Side-chain changes in a minibinder against the ribonuclease VapC

Target, the ribonuclease VapC from Thermaceae: MIPPFLDTSALVKRYDPHEPGGSEVRALLEGAKAVLVSSLAIVEAVSAFRIKERQGVFTPEEVHLAVEALEAHAALQYRSVPPRPPVLREAKRLLLRHKLRAYDALHLATALVVARVGGLHPQELPFWTADEEQAKAAEAEGLAVRRV

Starting binder, 93 residues: DPLFRKLLAMPLFRRVYRRLMAMIEKGEVYQNPENFFEAILMAYFLFDFIIRFGVLEKLPDPNAAGRRFKRQLRRRYRRENGLPPDDDDRRRR

In silico complex, binder last:
């Protein structure tokens, strides 16, 4: 089947499943053979783990273990898509049309470029996000949005 | 080739393969920079599928990855909610 696409806000919930939406994301990803992400999501997830450490939510050892898990999942399951020029052009278009931060636009652009190069209708590509502005923009672009 | 046949059974691989081949057949790859970069991205997808399915198909189950992390989070969750320690904590000496 078509792999789900996750932005960073959804992806990081795999690594803190007791947050709202965490059990749903874990169930999704444990059932998926492959998962589509921007390569930016891997970097942003590490940043998110460090933020959790500064907030006292993760210990330093838990950050280390989370990074090890993330890297193992990326090697085995995550199909990361780099921000090549078609993604950058699409992100610029999205920023001119939607209320998005630059990194949010890059994730959405990646999903839309994946659908285009795969010859998919946008509705065939599941797009998972925990961010409501991202979800609204993704719906307006025609992706099959799943909110967590 | 049996590997290639298995890859073509995967809908995303098949769709990307057909689109790239059509672009090549129509002579569209080098018509402008956008077509060139899209063809490169299509080739990236095809290569990623070939490597992961054909070369690395005996890799460990991704759900087993991060077992130490999962165990650490479960221990902390149980402590914070007043639940008994799990058996792994009792086996450490």
């Amino acid at each position: 089947m078509i792999p789900p696409f996750l932005d960073t806000s959804a992806l990081v919930k795999r690594y803190d499943p007791h947050e709202p939406g965490g059990s749903e994301v874990r169930a999704l990803l444990e059932g998926a053979k492959a998962v589509l992400v921007s390569s930016l999501a891997i970097v942003e997830a590490v940043s998110a783990f460090r933020i959790k450490e500064r907030q006292g939510v993760f210990t330093p050892e838990e950050v280390h273990l989370a990074v090890e898990a993330l890297e193992a999942h990326a090697a085995l399951q995550y199909r990361s898509v780099p921000p090549r020029p078609p993604v950058l052009r699409e992100a610029k278009r999205l920023l001119l049309r939607h209320k998005l931060r630059a990194y949010d636009a890059l994730h959405l652009a990646t999903a839309l470029v994946v659908a285009r190069v795969g010859g998919l209708h946008p509705q065939e590509l599941p797009f998972w996000t925990a961010d409501e502005e991202q979800a609204k923009a993704a719906e307006a672009e025609g992706l099959a949005v799943r909110r967590v | 080739d049996p590997l290639f046949r298995k890859l073509l059974a995967m809908p995303l691989f098949r769709r990307v393969y057909r689109r790239l081949m059509a672009m090549i057949e129509k002579g569209e790859v080098y018509q402008n920079p956008e077509n060139f970069f899209e063809a490169i991205l299509m080739a990236y997808f095809l290569f990623d599928f070939i490597i992961r399915f054909g070369v690395l198909e005996k890799l460990p189950d991704p759900n087993a990855a991060g077992r130490r992390f999962k165990r650490q989070l479960r221990r902390r969750y149980r402590r914070e909610n007043g639940l008994p320690p799990d058996d792994d904590d009792r086996r450490r000496r």

The site combined hydrophobic target residues, including Val81, Pro86, Val114 and Val117, with exposed backbone and the positive charges of Arg79, Arg84, Arg89 and Arg116. The starting binder laid helix 3 across this surface, with helix 2 beside target Gly118 and Leu120, and helix 4 against target Glu62, Leu65 and their neighbours. All structures and effects described here were predicted by a model and, though plausible, were not verified by measurement.

1. The first mutant carried methionine in place of Phe69 and tyrosine in place of Arg76, both in helix 4. Phe69 had rested against target residues including Tyr15, Phe58 and Leu65, while Arg76 had formed a salt bridge with target Glu62. The takeaway was that predicted binding deteriorated sharply, and the start remained the running best. The mutant could not be placed reliably on the target. Loss of aromatic packing, of the charge pair, or of both may have been responsible.

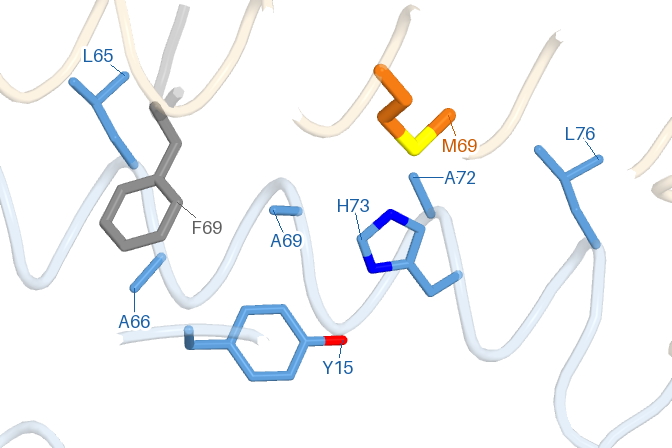
Methionine in place of Phe69, overlaid on the earlier pose, with the old side chain gray, the new one orange, and target residues including Tyr15, Leu65 and Ala66 blue. These views use one predicted model apiece and draw its polar contacts as dashes; the text follows the consensus of the predictions, so the two can differ.

2. This mutant had lysine in place of Arg52, a helix 3 residue that had hydrogen-bonded to the backbone of target Ala74, Ala75 and Tyr78, close to the like charge of target Arg79. The binder with lysine was predicted to outbind the running best and replaced it. Lys52 kept the bonds to Ala74 and Tyr78 and still touched Arg79, but the charges were no longer close, which probably eased repulsion.

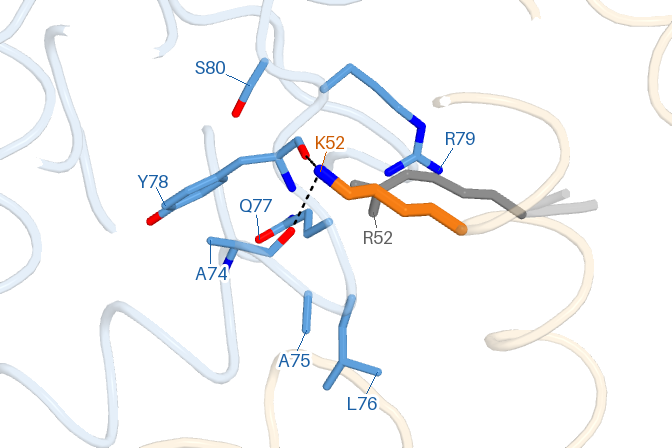
Lysine in place of Arg52, beside target residues Ala74 through Ser80.

3. Serine was put in place of Gln72, which had leaned on target Leu65 from helix 4. The substitution was about neutral for predicted affinity and was not kept. Ser72 only grazed target Glu62 and Leu65, suggesting that the longer side chain had contributed little.

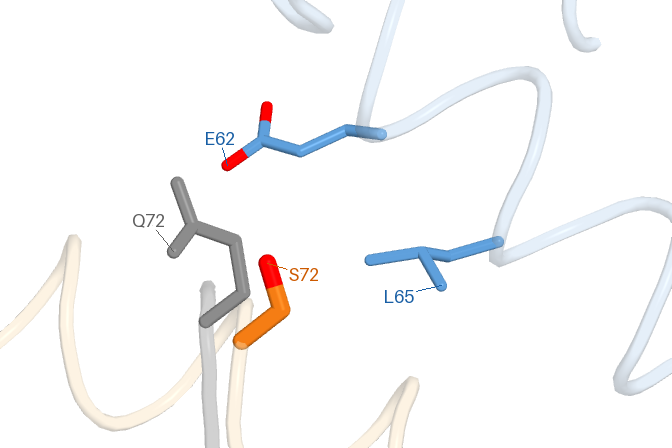
Serine in place of Gln72, with target Glu62 and Leu65.

4. Isoleucine stood in place of Phe45, whose ring had reached from helix 3 to target Leu36, Val81 and Val114. With isoleucine present, modelled binding rose, giving a new running best. Ile45 met target Val81, Val114 and Val117 only lightly, while binder Leu41 shifted from target Val113 to Pro82 and Arg84. The smaller hydrophobic side chain may have let the helix settle more comfortably.

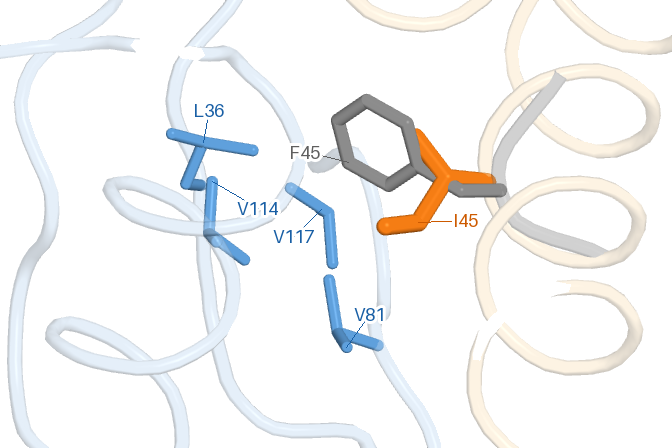
Isoleucine in place of Phe45, among target Leu36, Val81, Val114 and Val117.

5. Helix 2 received asparagine in place of Arg15 and serine in place of Val16. Arg15 had lain along target Gly118 to Leu120 and paired with target Glu124; Val16 had touched target Val117. The takeaway for this pair was a large deterioration in predicted binding, and neither change was kept. Asn15 bonded to the backbone of target Gly118 and Gly119, but the salt bridge was gone, Ser16 scarcely reached Val117, and contacts with target Met1 and Pro3 disappeared. Two short polar residues probably gave too little nonpolar contact.

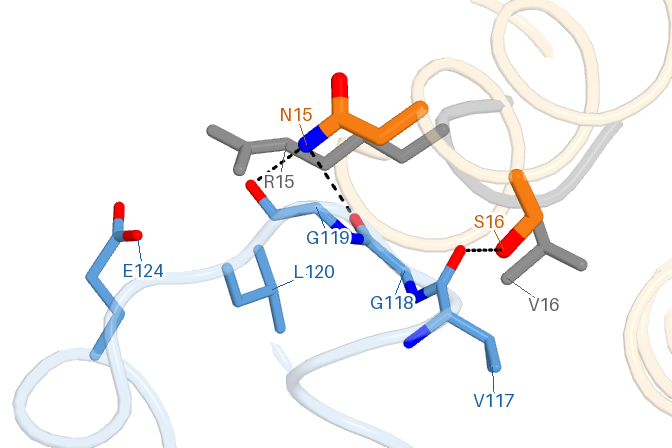
Asparagine in place of Arg15 and serine in place of Val16, with target Val117 through Leu120 and Glu124.

6. Glutamate went in place of both Phe37 and Phe53 in helix 3. Phe37 had covered target Pro85 and Pro86, whereas Phe53 had no consistent partner. In the model this binder outbound the running best, and both changes were carried forward. Glu37 retained the proline contacts and added a salt bridge to target Arg84, while Glu53 just reached target Arg79. Negative charge plausibly suited this arginine-rich surface, though neither change could be credited separately.

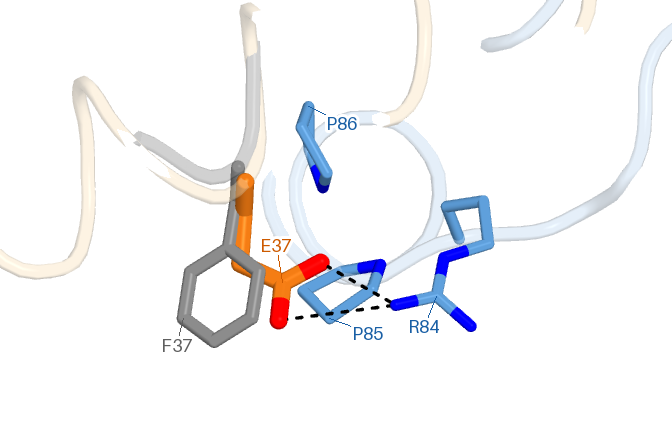
Glutamate in place of Phe37, beside target Arg84, Pro85 and Pro86.

7. This mutant combined aspartate in place of Arg19 with arginine in place of Glu53. Arg19, in helix 2, had bonded to the backbone of target Val117 and touched Gly118 and Gly119; Glu53 had brushed target Arg79. The substitutions greatly reduced predicted affinity and were dropped. No dependable arrangement of the complex emerged. An aspartate side chain could not donate the same hydrogen bond, and Arg53 may have repelled Arg79, so either reversal could have mattered.

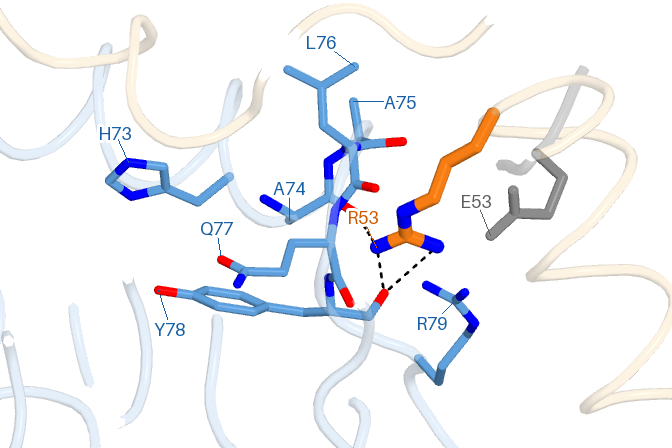
Arginine in place of Glu53, with target residues His73 through Arg79.

8. Tryptophan was tried in place of Pro62, a helix 4 residue that had touched target Leu76. With tryptophan there, computed binding stayed about level, and proline was retained. Trp62 spread over target His73, Leu76 and Gln77, and binder Asn63 gained a hydrogen bond to His73. The added contacts did not explain the unchanged outcome.

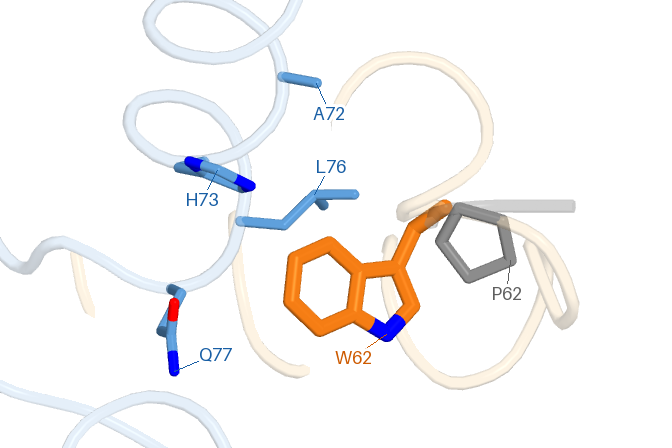
Tryptophan in place of Pro62, near target Ala72, His73, Leu76 and Gln77.

9. Glutamate went in place of Arg18, which had made no lasting target contact from helix 2. The takeaway was that predicted binding held steady, and the running best stood. Glu18 also lacked a partner, probably explaining why the charge reversal was tolerated.

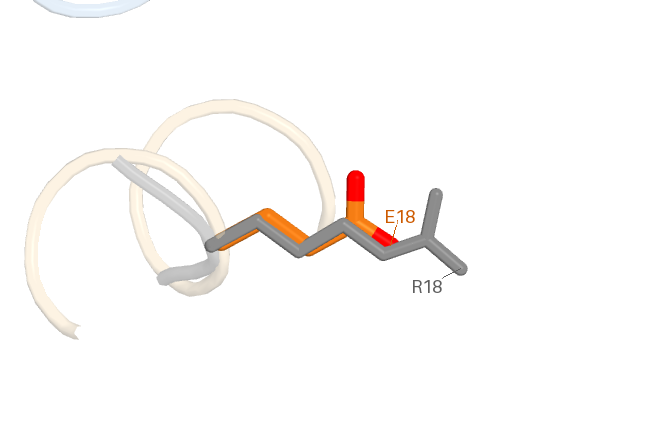
Glutamate in place of Arg18, with no target residue near enough to be drawn.

10. Helix 4 received lysine in place of Arg68, which had formed a salt bridge with target Glu68. The binder with lysine roughly matched the running best in predicted affinity and was not adopted. Lys68 lay against target Leu65 instead, and binder Asn63 and Ala65 gained hydrogen bonds to target Glu30 and His73, respectively. These may have offset the lost bridge.

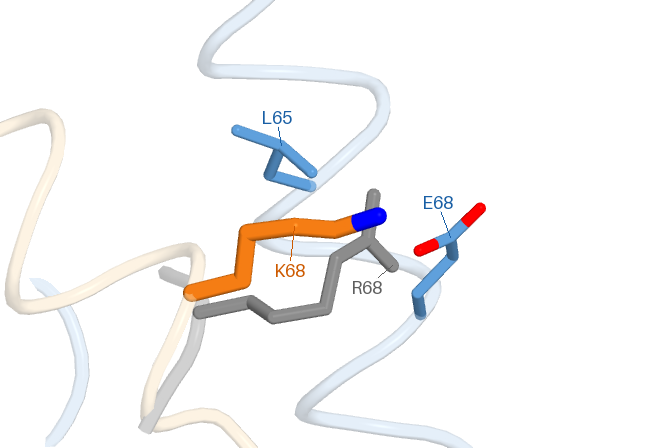
Lysine in place of binder Arg68, with target Leu65 and Glu68.

11. Aspartate was put in place of Tyr44, a helix 3 residue that had rested on target Pro82 and Arg84. The substitution enhanced predicted affinity and entered the running best. Asp44 kept both contacts and formed a salt bridge with Arg84, while binder Glu37 switched to target Arg89. Giving each arginine an acidic partner was the likely benefit, although binder Lys70 now lay near the like charge of Arg84.

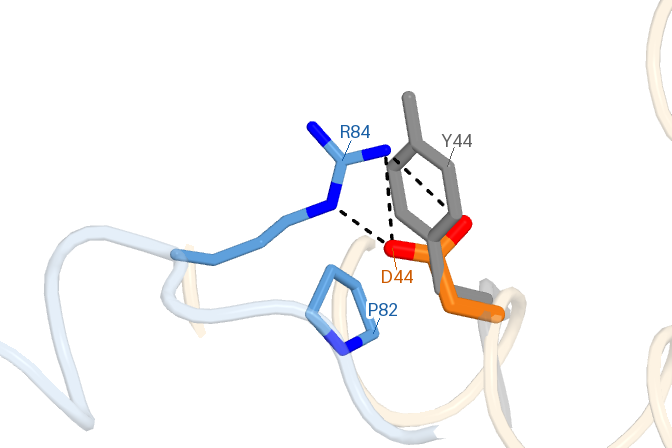
Aspartate in place of Tyr44, beside target Pro82 and Arg84.

12. This mutant had aspartate in place of Glu53, which by then formed a salt bridge with target Arg79. With the shorter acid, modelled binding stayed about level, so glutamate remained. Asp53 preserved the bridge, suggesting that either length could deliver the charge.

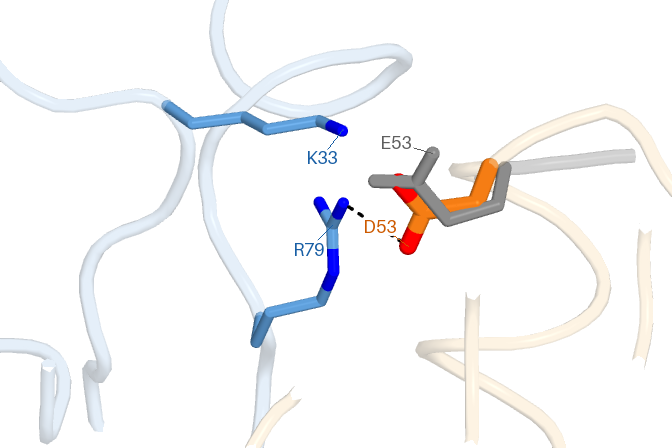
Aspartate in place of Glu53, with target Lys33 and Arg79.

13. Tyrosine stood in place of Phe49, which had lain against target Arg79 from helix 3. The takeaway was that expected binding held steady, and the change was set aside. Tyr49 made the same contact, its hydroxyl apparently adding little.

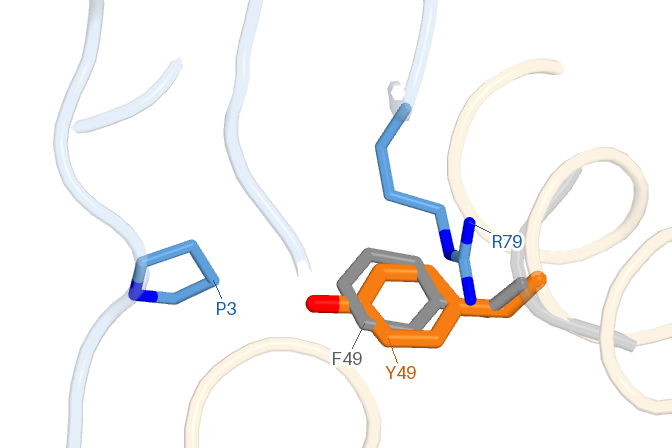
Tyrosine in place of Phe49, with target Pro3 and Arg79.

14. Leucine in place of Arg15 was paired with valine in place of Leu41. Arg15 had engaged target Gly118 to Leu120 and Glu124; Leu41 had touched target Pro82, Arg84 and Pro86. This binder was predicted roughly to match the running best, and neither change was kept. Leu15 still touched Gly118 and Leu120 without the salt bridge, and Val41 still reached Arg84 and Pro86. The Glu124 bridge thus seemed dispensable, pointing to lost packing at position 15 or 16 as the likelier trouble in mutant 5.

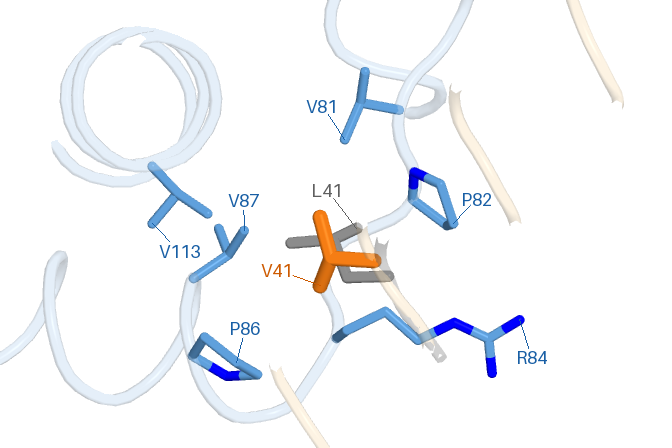
Valine in place of Leu41, among target residues including Pro82, Arg84 and Pro86.

15. Tyrosine in place of Phe49 was combined with aspartate in place of Arg67. Phe49 had touched target Arg79, while Arg67, in helix 4, had no regular target partner. The substitutions reduced predicted affinity and were not kept. Tyr49 still met Arg79, and Asp67 found no steady partner. Because tyrosine alone had been neutral, Asp67 was the likely cause, at least in this combination, though its contacts offered no explanation.

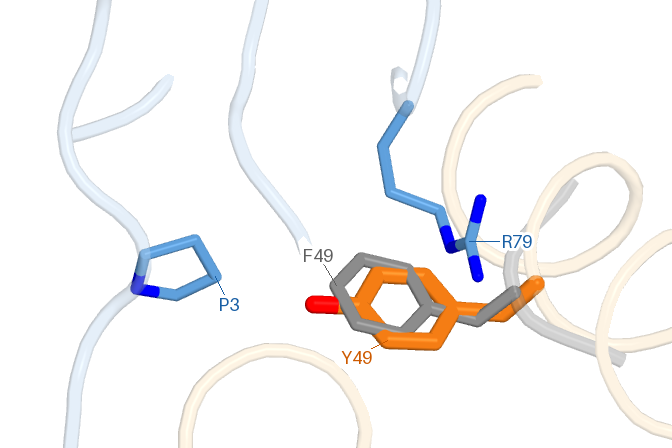
Tyrosine in place of Phe49 in the double mutant, with target Pro3 and Arg79.

The best design overall was mutant 11, which differed from the start by Glu37, Asp44, Ile45, Lys52 and Glu53 and was predicted to bind far better.

Its sequence: DPLFRKLLAMPLFRRVYRRLMAMIEKGEVYQNPENFEEAILMADILFDFIIKEGVLEKLPDPNAAGRRFKRQLRRRYRRENGLPPDDDDRRRR

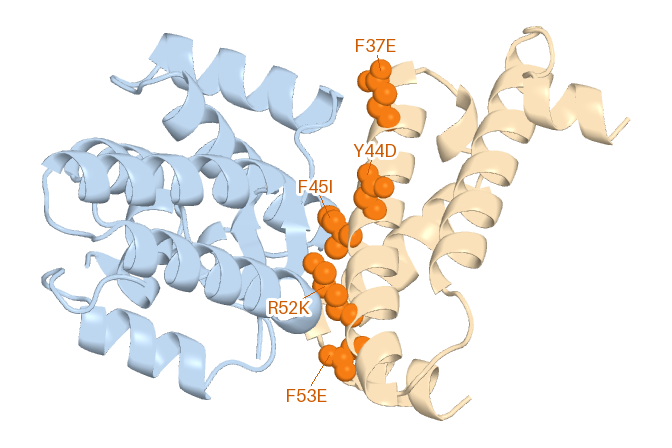
The whole final complex, with the target pale blue, the binder pale orange, and side chains that differ from the start as orange spheres.

The predictions favored an interface carried by binder helix 3, with acids facing the target's arginines: Glu37 at Arg89, Glu38 at Arg116, Asp44 at Arg84, and either acid at position 53 beside Arg79. They preferred isoleucine to phenylalanine at binder position 45, and lysine to arginine at 52 for bonding to target backbone. Either aromatic tried served at 49, and an aliphatic side chain at 41. Binder helix 2 covered target Val117 to Leu120 through Val16, Arg19 and a side chain at 15 with ample nonpolar surface.

The predictions disfavored short polar residues at binder positions 15 and 16 together, the paired charge reversals at 19 and 53, and probably aspartate at 67. Replacing Phe69 and Arg76 together was also costly in the starting binder, although neither kept a steady target contact in the final model. Extra contact alone, as from tryptophan at 62, brought no clear predicted gain.